Mutating a nanobody against a prophage PssSM-03 protein

The site on this protein from the gammaproteobacterial prophage PssSM-03 posed a mixed chemical problem. Its helices and loops presented aromatic and aliphatic side chains among charged and polar ones, so a binder had to cover nonpolar surface without stranding groups that need water or a hydrogen-bond partner.

Target sequence, possibly a single domain: MSTVFDMDLFLTGVLTGSHTTRQRHLRQAKAIQTAIAERWQRDNPWTWQRKHLSWFLNHHLNQHTQSTRYYYLLTMQLLTRRLGKSWQFNL

Starting nanobody (VHH): QLQLVESGGGLVQAGGSMRLSCAASRNTSNFPMGWHRQAPGKQRELVAKIDDDTPDYADSVKGRFTISRDNTKNTVYLQMNSLKVEDTAVYYCAALSYLRRESYWGQGTQVTVSS

The predicted pose of the binder on its target:
Amino acid sequence: MSTVFDMDLFLTGVLTGSHTTRQRHLRQAKAIQTAIAERWQRDNPWTWQRKHLSWFLNHHLNQHTQSTRYYYLLTMQLLTRRLGKSWQFNL
Amino acid sequence: QLQLVESGGGLVQAGGSMRLSCAASRNTSNFPMGWHRQAPGKQRELVAKIDDDTPDYADSVKGRFTISRDNTKNTVYLQMNSLKVEDTAVYYCAALSYLRRESYWGQGTQVTVSS
């Protein structure tokens, strides 16, 4: 029986920067994964569509500071790049 | 159809050493591979990973744990030294199949570190 799709291994090729920066991106990517899995039962990023990430942005970010919202946007850009997509998102 | 089987777990005294093995059912030399652990009531956490022969470790295990790979046996190892009671957990091997776009997990092996 499977566990949640391994986001750590998935992002190995795109995470750069300091250890702290990589940890923040990874934590945020896992938060996005959990939310999408709860809403659509899709924990595998290869099955995601732009609407899933747009929903997360619109649903979760109104309760965060502007800097936290910006960093989530950067994390979503990393996910989009790893998926080979060119999706664009606005705050 | 990638199957992963962990072995080597068991009971060990604090300060001791233990080596875990993860045998793969086929060649995984080009796959990112990792070891995760889950203590009771806690979230599963990454312990070590290896991609293209470059290892990386969680801060809590750096200097004590070593991940390695033997491509002739399709096996990934986790050498654990200077074990602490807080290392007690079920240890899982994981692999990411680029071609299948899926992750694979073993069933886990229990490591118990007694004081």

All structures and outcomes here were predicted by a model, and none was measured. Numbering is sequential along each chain, not by an antibody scheme, and every mutation was in the binder.

The starting design was the first lead. Its Leu96 in CDR3 lay against target Phe5, Leu9 and Phe10, while framework residues His36 and Asp59 hydrogen-bonded to target Asp6 and His19, respectively.

1. Pro32Val with Leu96Val lowered predicted affinity sharply. Pro32 in CDR1 had shared target Leu9 with Leu96, and the candidate could not be placed reliably, leaving no new contacts to read. A shorter side chain at 96 may have fallen short of the nonpolar patch, but the two effects were not separated.

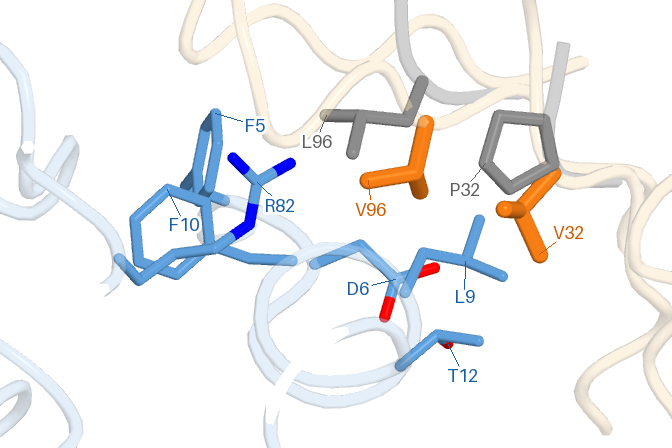
Leu96Val and Pro32Val overlaid on the lead's pose near target Phe5, Leu9 and Phe10, with old side chains gray, new ones orange and target residues blue. The close-ups each come from a single predicted structure, whose polar contacts are dashed; the text goes by what most predictions agree on, which may be fewer bonds.

2. Gly34Val, Arg101Val and Ser103Tyr gave a large predicted loss. In CDR3, Arg101 had rested on target Trp46 and bonded through its backbone to Asn44, while Ser103 had touched target Phe5 and bonded to the backbone of Asp6. No dependable complex emerged. Valine may have lacked arginine's reach, or the added bulk at 34 and 103 may have crowded the interface.

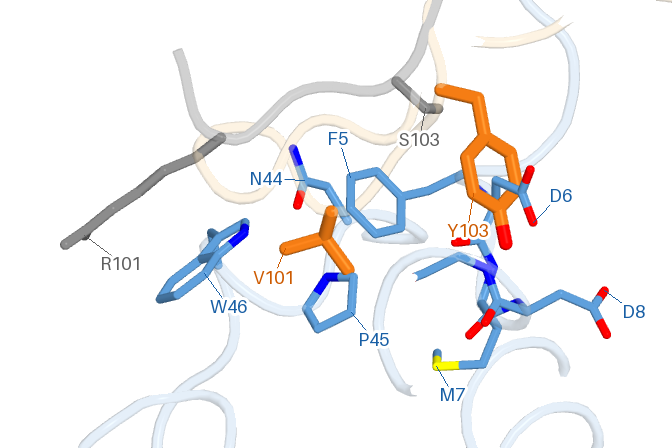
Arg101Val and Ser103Tyr overlaid near target Phe5, Asp6, Asn44 and Trp46.

3. With Phe31Leu, Asp51Leu and Ser103His, predicted affinity fell steeply. Phe31 had made no lasting target contact, and Asp51 in CDR2 had lain against target Thr12. The new binding mode was uncertain. Histidine's rigid ring may have missed serine's hydrogen bond, or Phe31 may have helped shape CDR1.

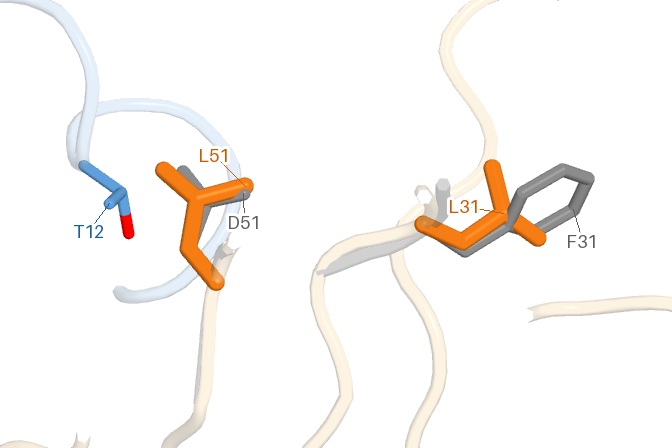
Asp51Leu and Phe31Leu on the lead's pose, with target Thr12.

4. Lys49Leu, Arg101Val and Ser103Phe produced a predicted loss. Lys49 in CDR2 had contacted target Leu9 and hydrogen-bonded to Thr12. None of the new side chains could form a hydrogen bond, a plausible cost, although the pose was too doubtful to confirm it.

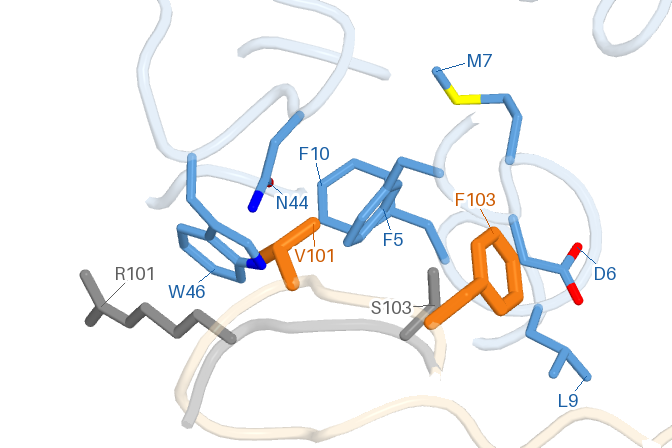
Arg101Val and Ser103Phe overlaid near target Phe5, Asp6 and Trp46.

5. Lys49Gln, Tyr98Leu and Arg101Lys reduced predicted affinity greatly. Tyr98 had only grazed target Arg82, and the candidate found no settled placement. Lysine at 101 kept the charge but lacked the flat guanidinium group, which may have suited target Trp46.

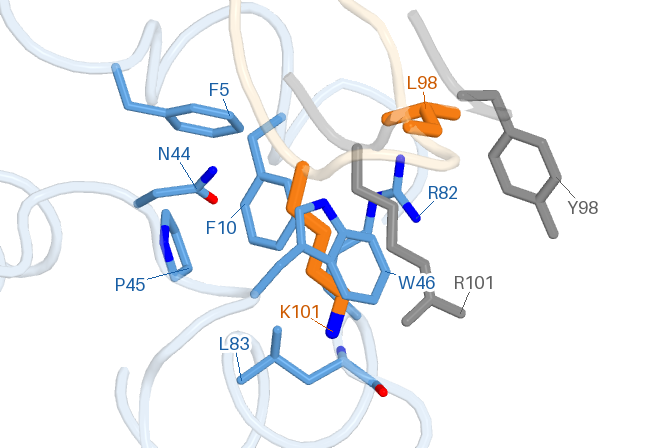
Tyr98Leu and Arg101Lys superimposed near target Phe10, Trp46 and Arg82.

6. Pro32Met, Asp51Thr and Leu96Lys brought a heavy predicted loss. The old residues had covered target Phe5, Leu9, Phe10 and Thr12, and their replacements could not be located with confidence. Burying a lysine charge in the nonpolar patch was a likely penalty.

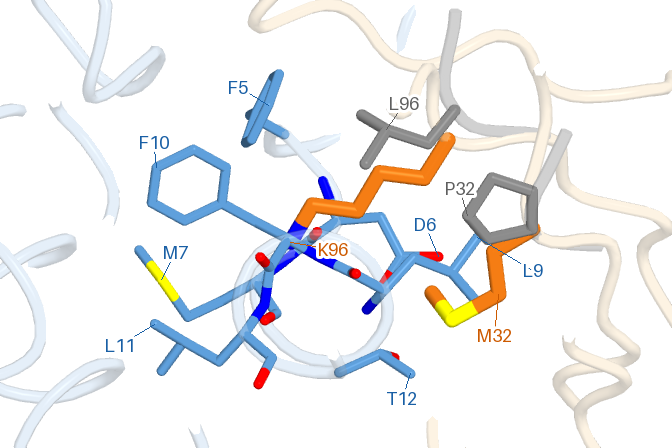
Leu96Lys and Pro32Met overlaid near target Phe5, Leu9 and Phe10.

7. After Lys49Tyr, Leu96Glu and Ser103Met, predicted affinity dropped far below that of the current lead. No credible pose remained. A negative charge at 96 probably suited the patch no better than a positive one, though the residues bonding to target Thr12 and Asp6 had also been replaced.

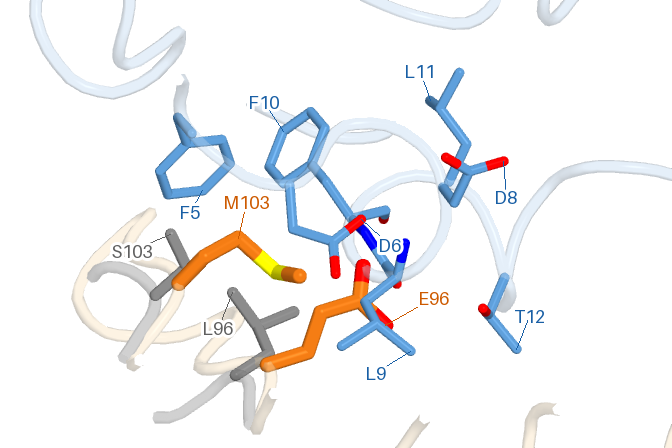
Leu96Glu and Ser103Met superimposed near target Phe5, Asp6 and Leu9.

8. Gly34Met and Arg101Phe caused a large predicted loss. Gly34 in CDR1 had just brushed target Leu9, perhaps leaving no room for a side chain. Phenylalanine at 101 could in principle have stacked on target Trp46, but no reliable complex supported that.

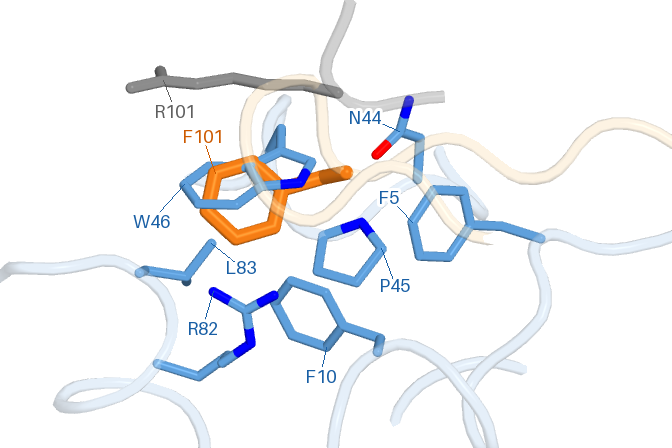
Arg101Phe on the lead's pose near target Asn44 and Trp46.

9. Pairing Gly34Leu with Glu102Lys sent predicted affinity sharply down. Glu102 had only skimmed target Phe5 and Asn44, and the new pose was unresolved, so contacts explained little. Crowding at 34 and charge reversal in CDR3 were both possible causes.

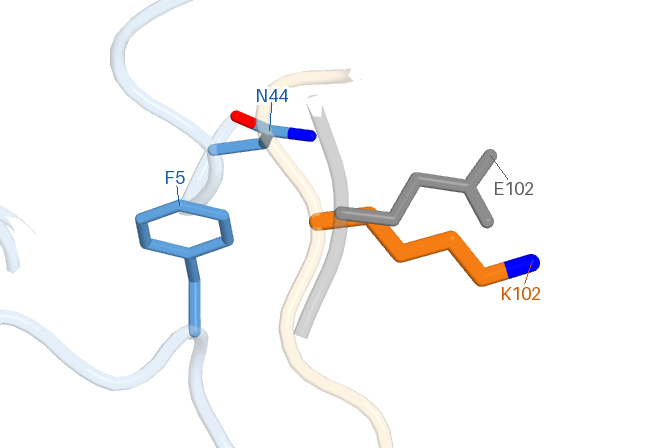
Glu102Lys overlaid beside target Phe5 and Asn44.

10. Pro32Val, Tyr98Phe and Ser103Gln gave a large predicted gain, and all three were carried forward into the current lead. Val32 met target Thr12 where proline had met Leu9. Phe98 settled against target Phe10, Trp46 and Arg82, perhaps because a ring without a hydroxyl was easier to bury. The longer Gln103 kept the contact with target Phe5 and the bond to the Asp6 backbone, and added packing against Asp6. Elsewhere, binder Lys49 gained a bond to the backbone of target Asp8, and binder His36 shifted its packing from Asp8 to Asp6 and Leu9. Binder Leu96 and Asp59 stopped packing against target Phe5 and His19, respectively. No mutation could be credited alone, but Pro32Val was tolerable here, which cast suspicion on Leu96Val in candidate 1.

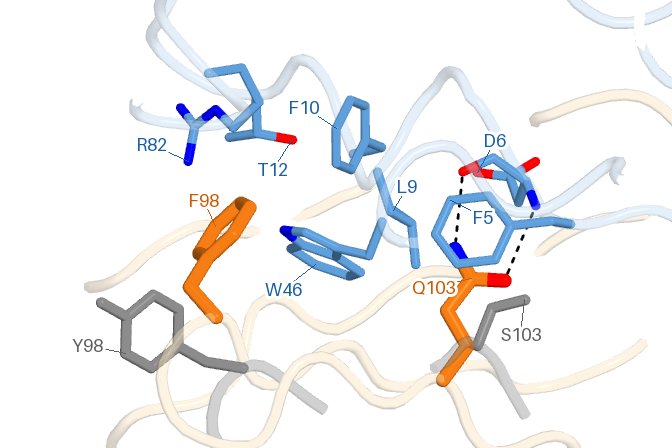
Ser103Gln and Tyr98Phe with target Phe5, Asp6, Phe10, Trp46 and Arg82.

11. With Asn30Ser and Asp51Leu, predicted affinity rose, and this candidate became the current lead. Position 30 had no stable target contact before or after. Leu51 lay against target Thr12 as aspartate had, possibly covering its methyl group without the cost of desolvating a charge. Asp51Leu had also appeared in candidate 3, suggesting that the earlier loss came from its companions or the different background.

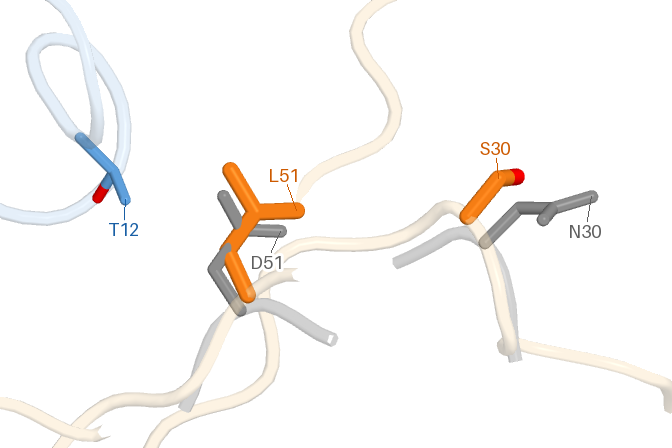
Asp51Leu and Asn30Ser with target Thr12.

12. Lys49Ser, Arg101Val and Gln103Leu led to a steep predicted loss. In the current lead, Lys49 had bonded to target Asp8 and Thr12, Arg101 had leaned on Trp46, and Gln103 had bonded to Asp6. The candidate had no trustworthy placement. Serine and valine were probably too short to stand in, and leucine offered no polar group.

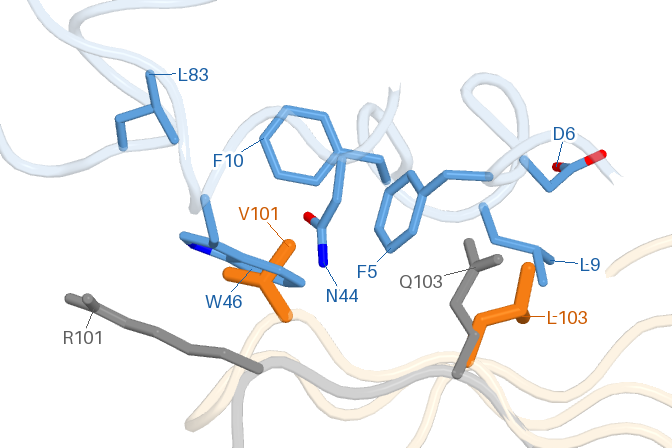
Gln103Leu and Arg101Val overlaid near target Phe5, Asp6 and Trp46.

13. Leu51Phe with Arg101Tyr cut predicted affinity severely. The new rings still contacted target Thr12 and Trp46, respectively, and binder Val32 and Leu96 picked up target Leu9 and Phe5. However, binder Leu96 and Phe98 both lost Trp46, and Lys49 no longer packed against Thr12. The rings may have kept their own contacts at their neighbours' expense.

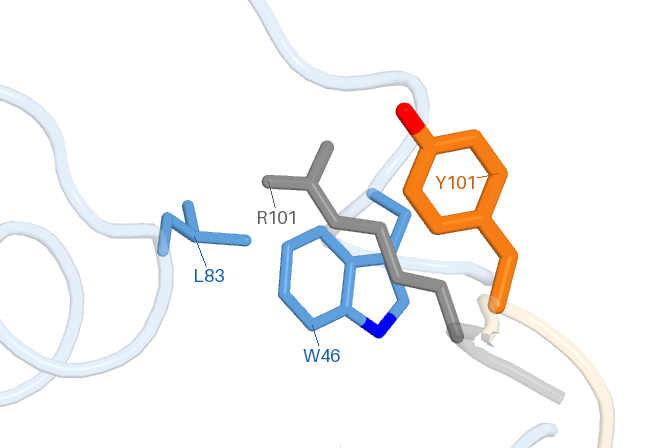
Arg101Tyr with target Trp46 and Leu83.

14. Ser30Asn, Thr54Lys and Phe98Tyr resulted in a large predicted loss. Positions 30 and 54 had no steady hold on the target in either form. Tyr98 kept target Arg82 but lost Trp46, as binder Leu96 also did. In the framework, Arg44 lost its bond to the backbone of target Val4, and Trp105 left target Asp6. This fitted the idea that a hydroxyl at 98 disturbed the seating, without isolating it.

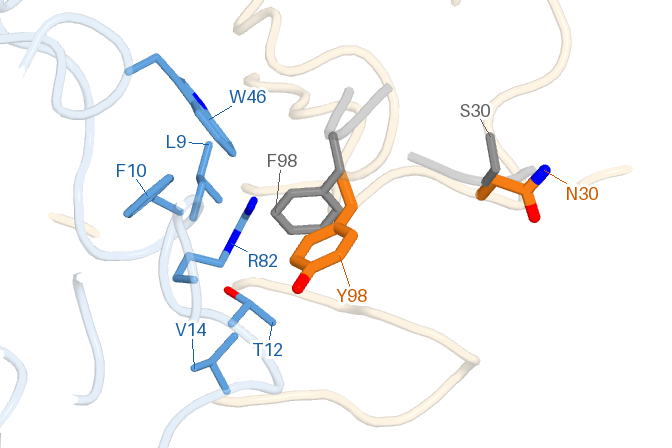
Phe98Tyr and Ser30Asn with target Phe10, Trp46 and Arg82.

15. For Val32Ile, Leu51Glu and Leu96Phe, predicted affinity fell a long way. Val32 and Leu51 had both touched target Thr12, and Leu96 had fitted among target Leu9, Phe10 and Trp46. With the new pose in doubt, an oversized ring at 96 and renewed charge at 51 remained possible explanations.

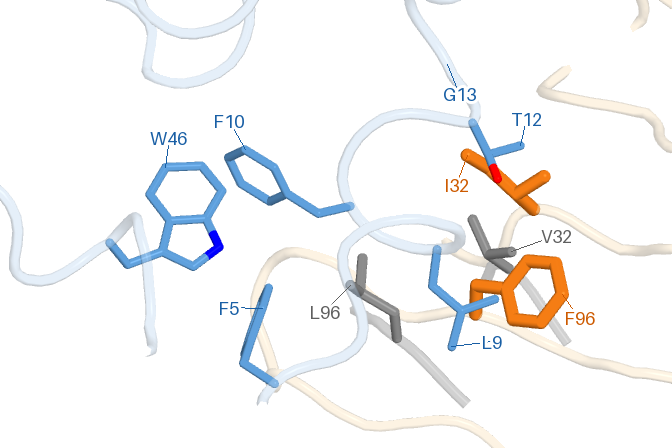
Leu96Phe and Val32Ile with target Leu9, Phe10, Thr12 and Trp46.

16. Val32Trp, Leu96Phe and Gln103Trp incurred a major predicted loss. Large rings replaced side chains already in contact around target Thr12, Leu9 and Asp6, and no convincing complex formed. Overpacking was the simplest inference.

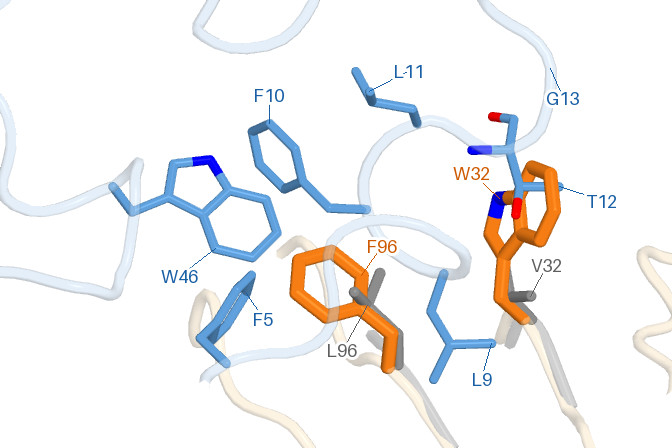
Leu96Phe and Val32Trp superimposed near target Leu9, Phe10 and Thr12.

17. Val32Ile, Glu102Gln and Gln103Ala lowered predicted affinity greatly. Glu102 had made only glancing contact with target Trp46, whereas Gln103 had engaged Phe5 and Asp6. Trimming it to alanine probably gave up much of that, although the pose was uncertain and the other mutations may have contributed.

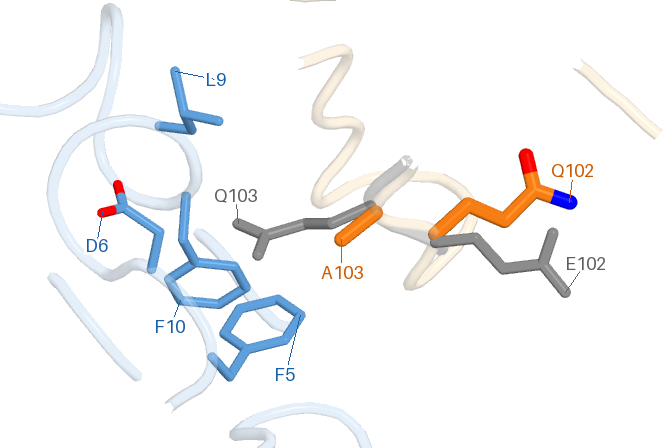
Gln103Ala and Glu102Gln overlaid near target Phe5 and Asp6.

18. Val32Ile, Phe98Ile and Gln103Ser yielded a large predicted loss. The candidate lacked a well-defined pose. Branched isoleucine may not have spanned target Trp46 and Arg82 as the flat Phe98 had, and serine had earlier lacked glutamine's packing against Asp6. Val32Ile accompanied a loss each time, but never appeared alone.

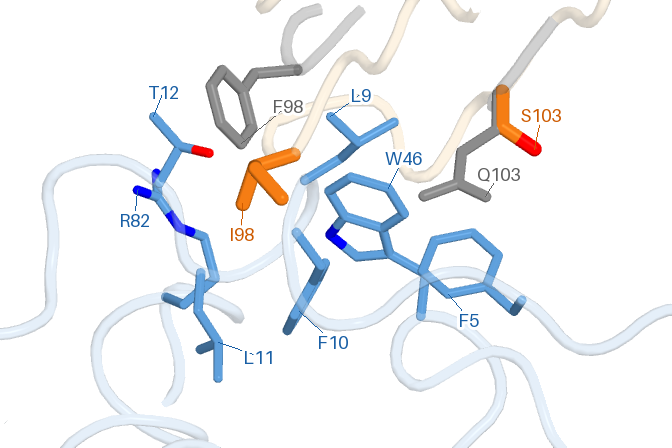
Phe98Ile and Gln103Ser overlaid near target Phe5, Trp46 and Arg82.

The best design was candidate 11, which carried Asn30Ser, Pro32Val, Asp51Leu, Tyr98Phe and Ser103Gln. Its interface was modelled with confidence, and its predicted affinity stood far above that of the start.

Final sequence: QLQLVESGGGLVQAGGSMRLSCAASRNTSSFVMGWHRQAPGKQRELVAKILDDTPDYADSVKGRFTISRDNTKNTVYLQMNSLKVEDTAVYYCAALSFLRREQYWGQGTQVTVSS

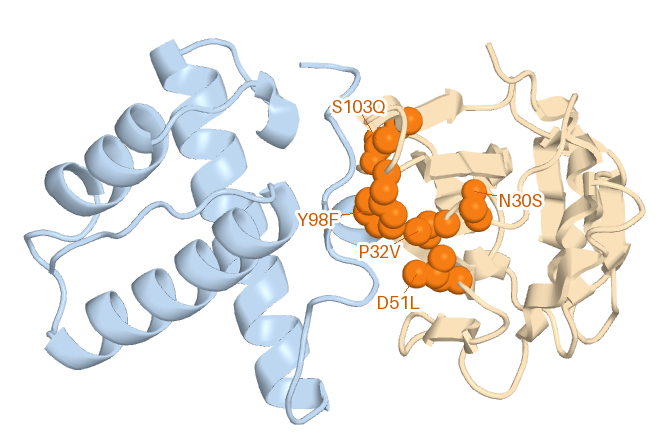
The final complex, with the target pale blue, the binder pale orange and side chains that differ from the start as orange spheres.

Against this target, the predictions favored a closely fitted nonpolar centre in CDR3: leucine at 96 against target Leu9, Phe10 and Trp46, and phenylalanine at 98 against Trp46 and Arg82, with arginine at 101 also covering Trp46. Beside target Thr12 they favored modest aliphatic side chains, valine at 32 and leucine at 51.

Around that centre they favored long polar side chains that both packed and hydrogen-bonded: lysine at 49 for target Thr12 and the Asp8 backbone, and glutamine at 103 for the Asp6 backbone. The binder's framework also carried part of the interface, through His36, Arg44, Leu46, Asp59 and Trp105.

Predicted losses accompanied a charge or size change at 96, a side chain at 34, a return to tyrosine at 98, rings at 103, and every replacement of Lys49 or Arg101. These looked best avoided, though each was tested only alongside other mutations.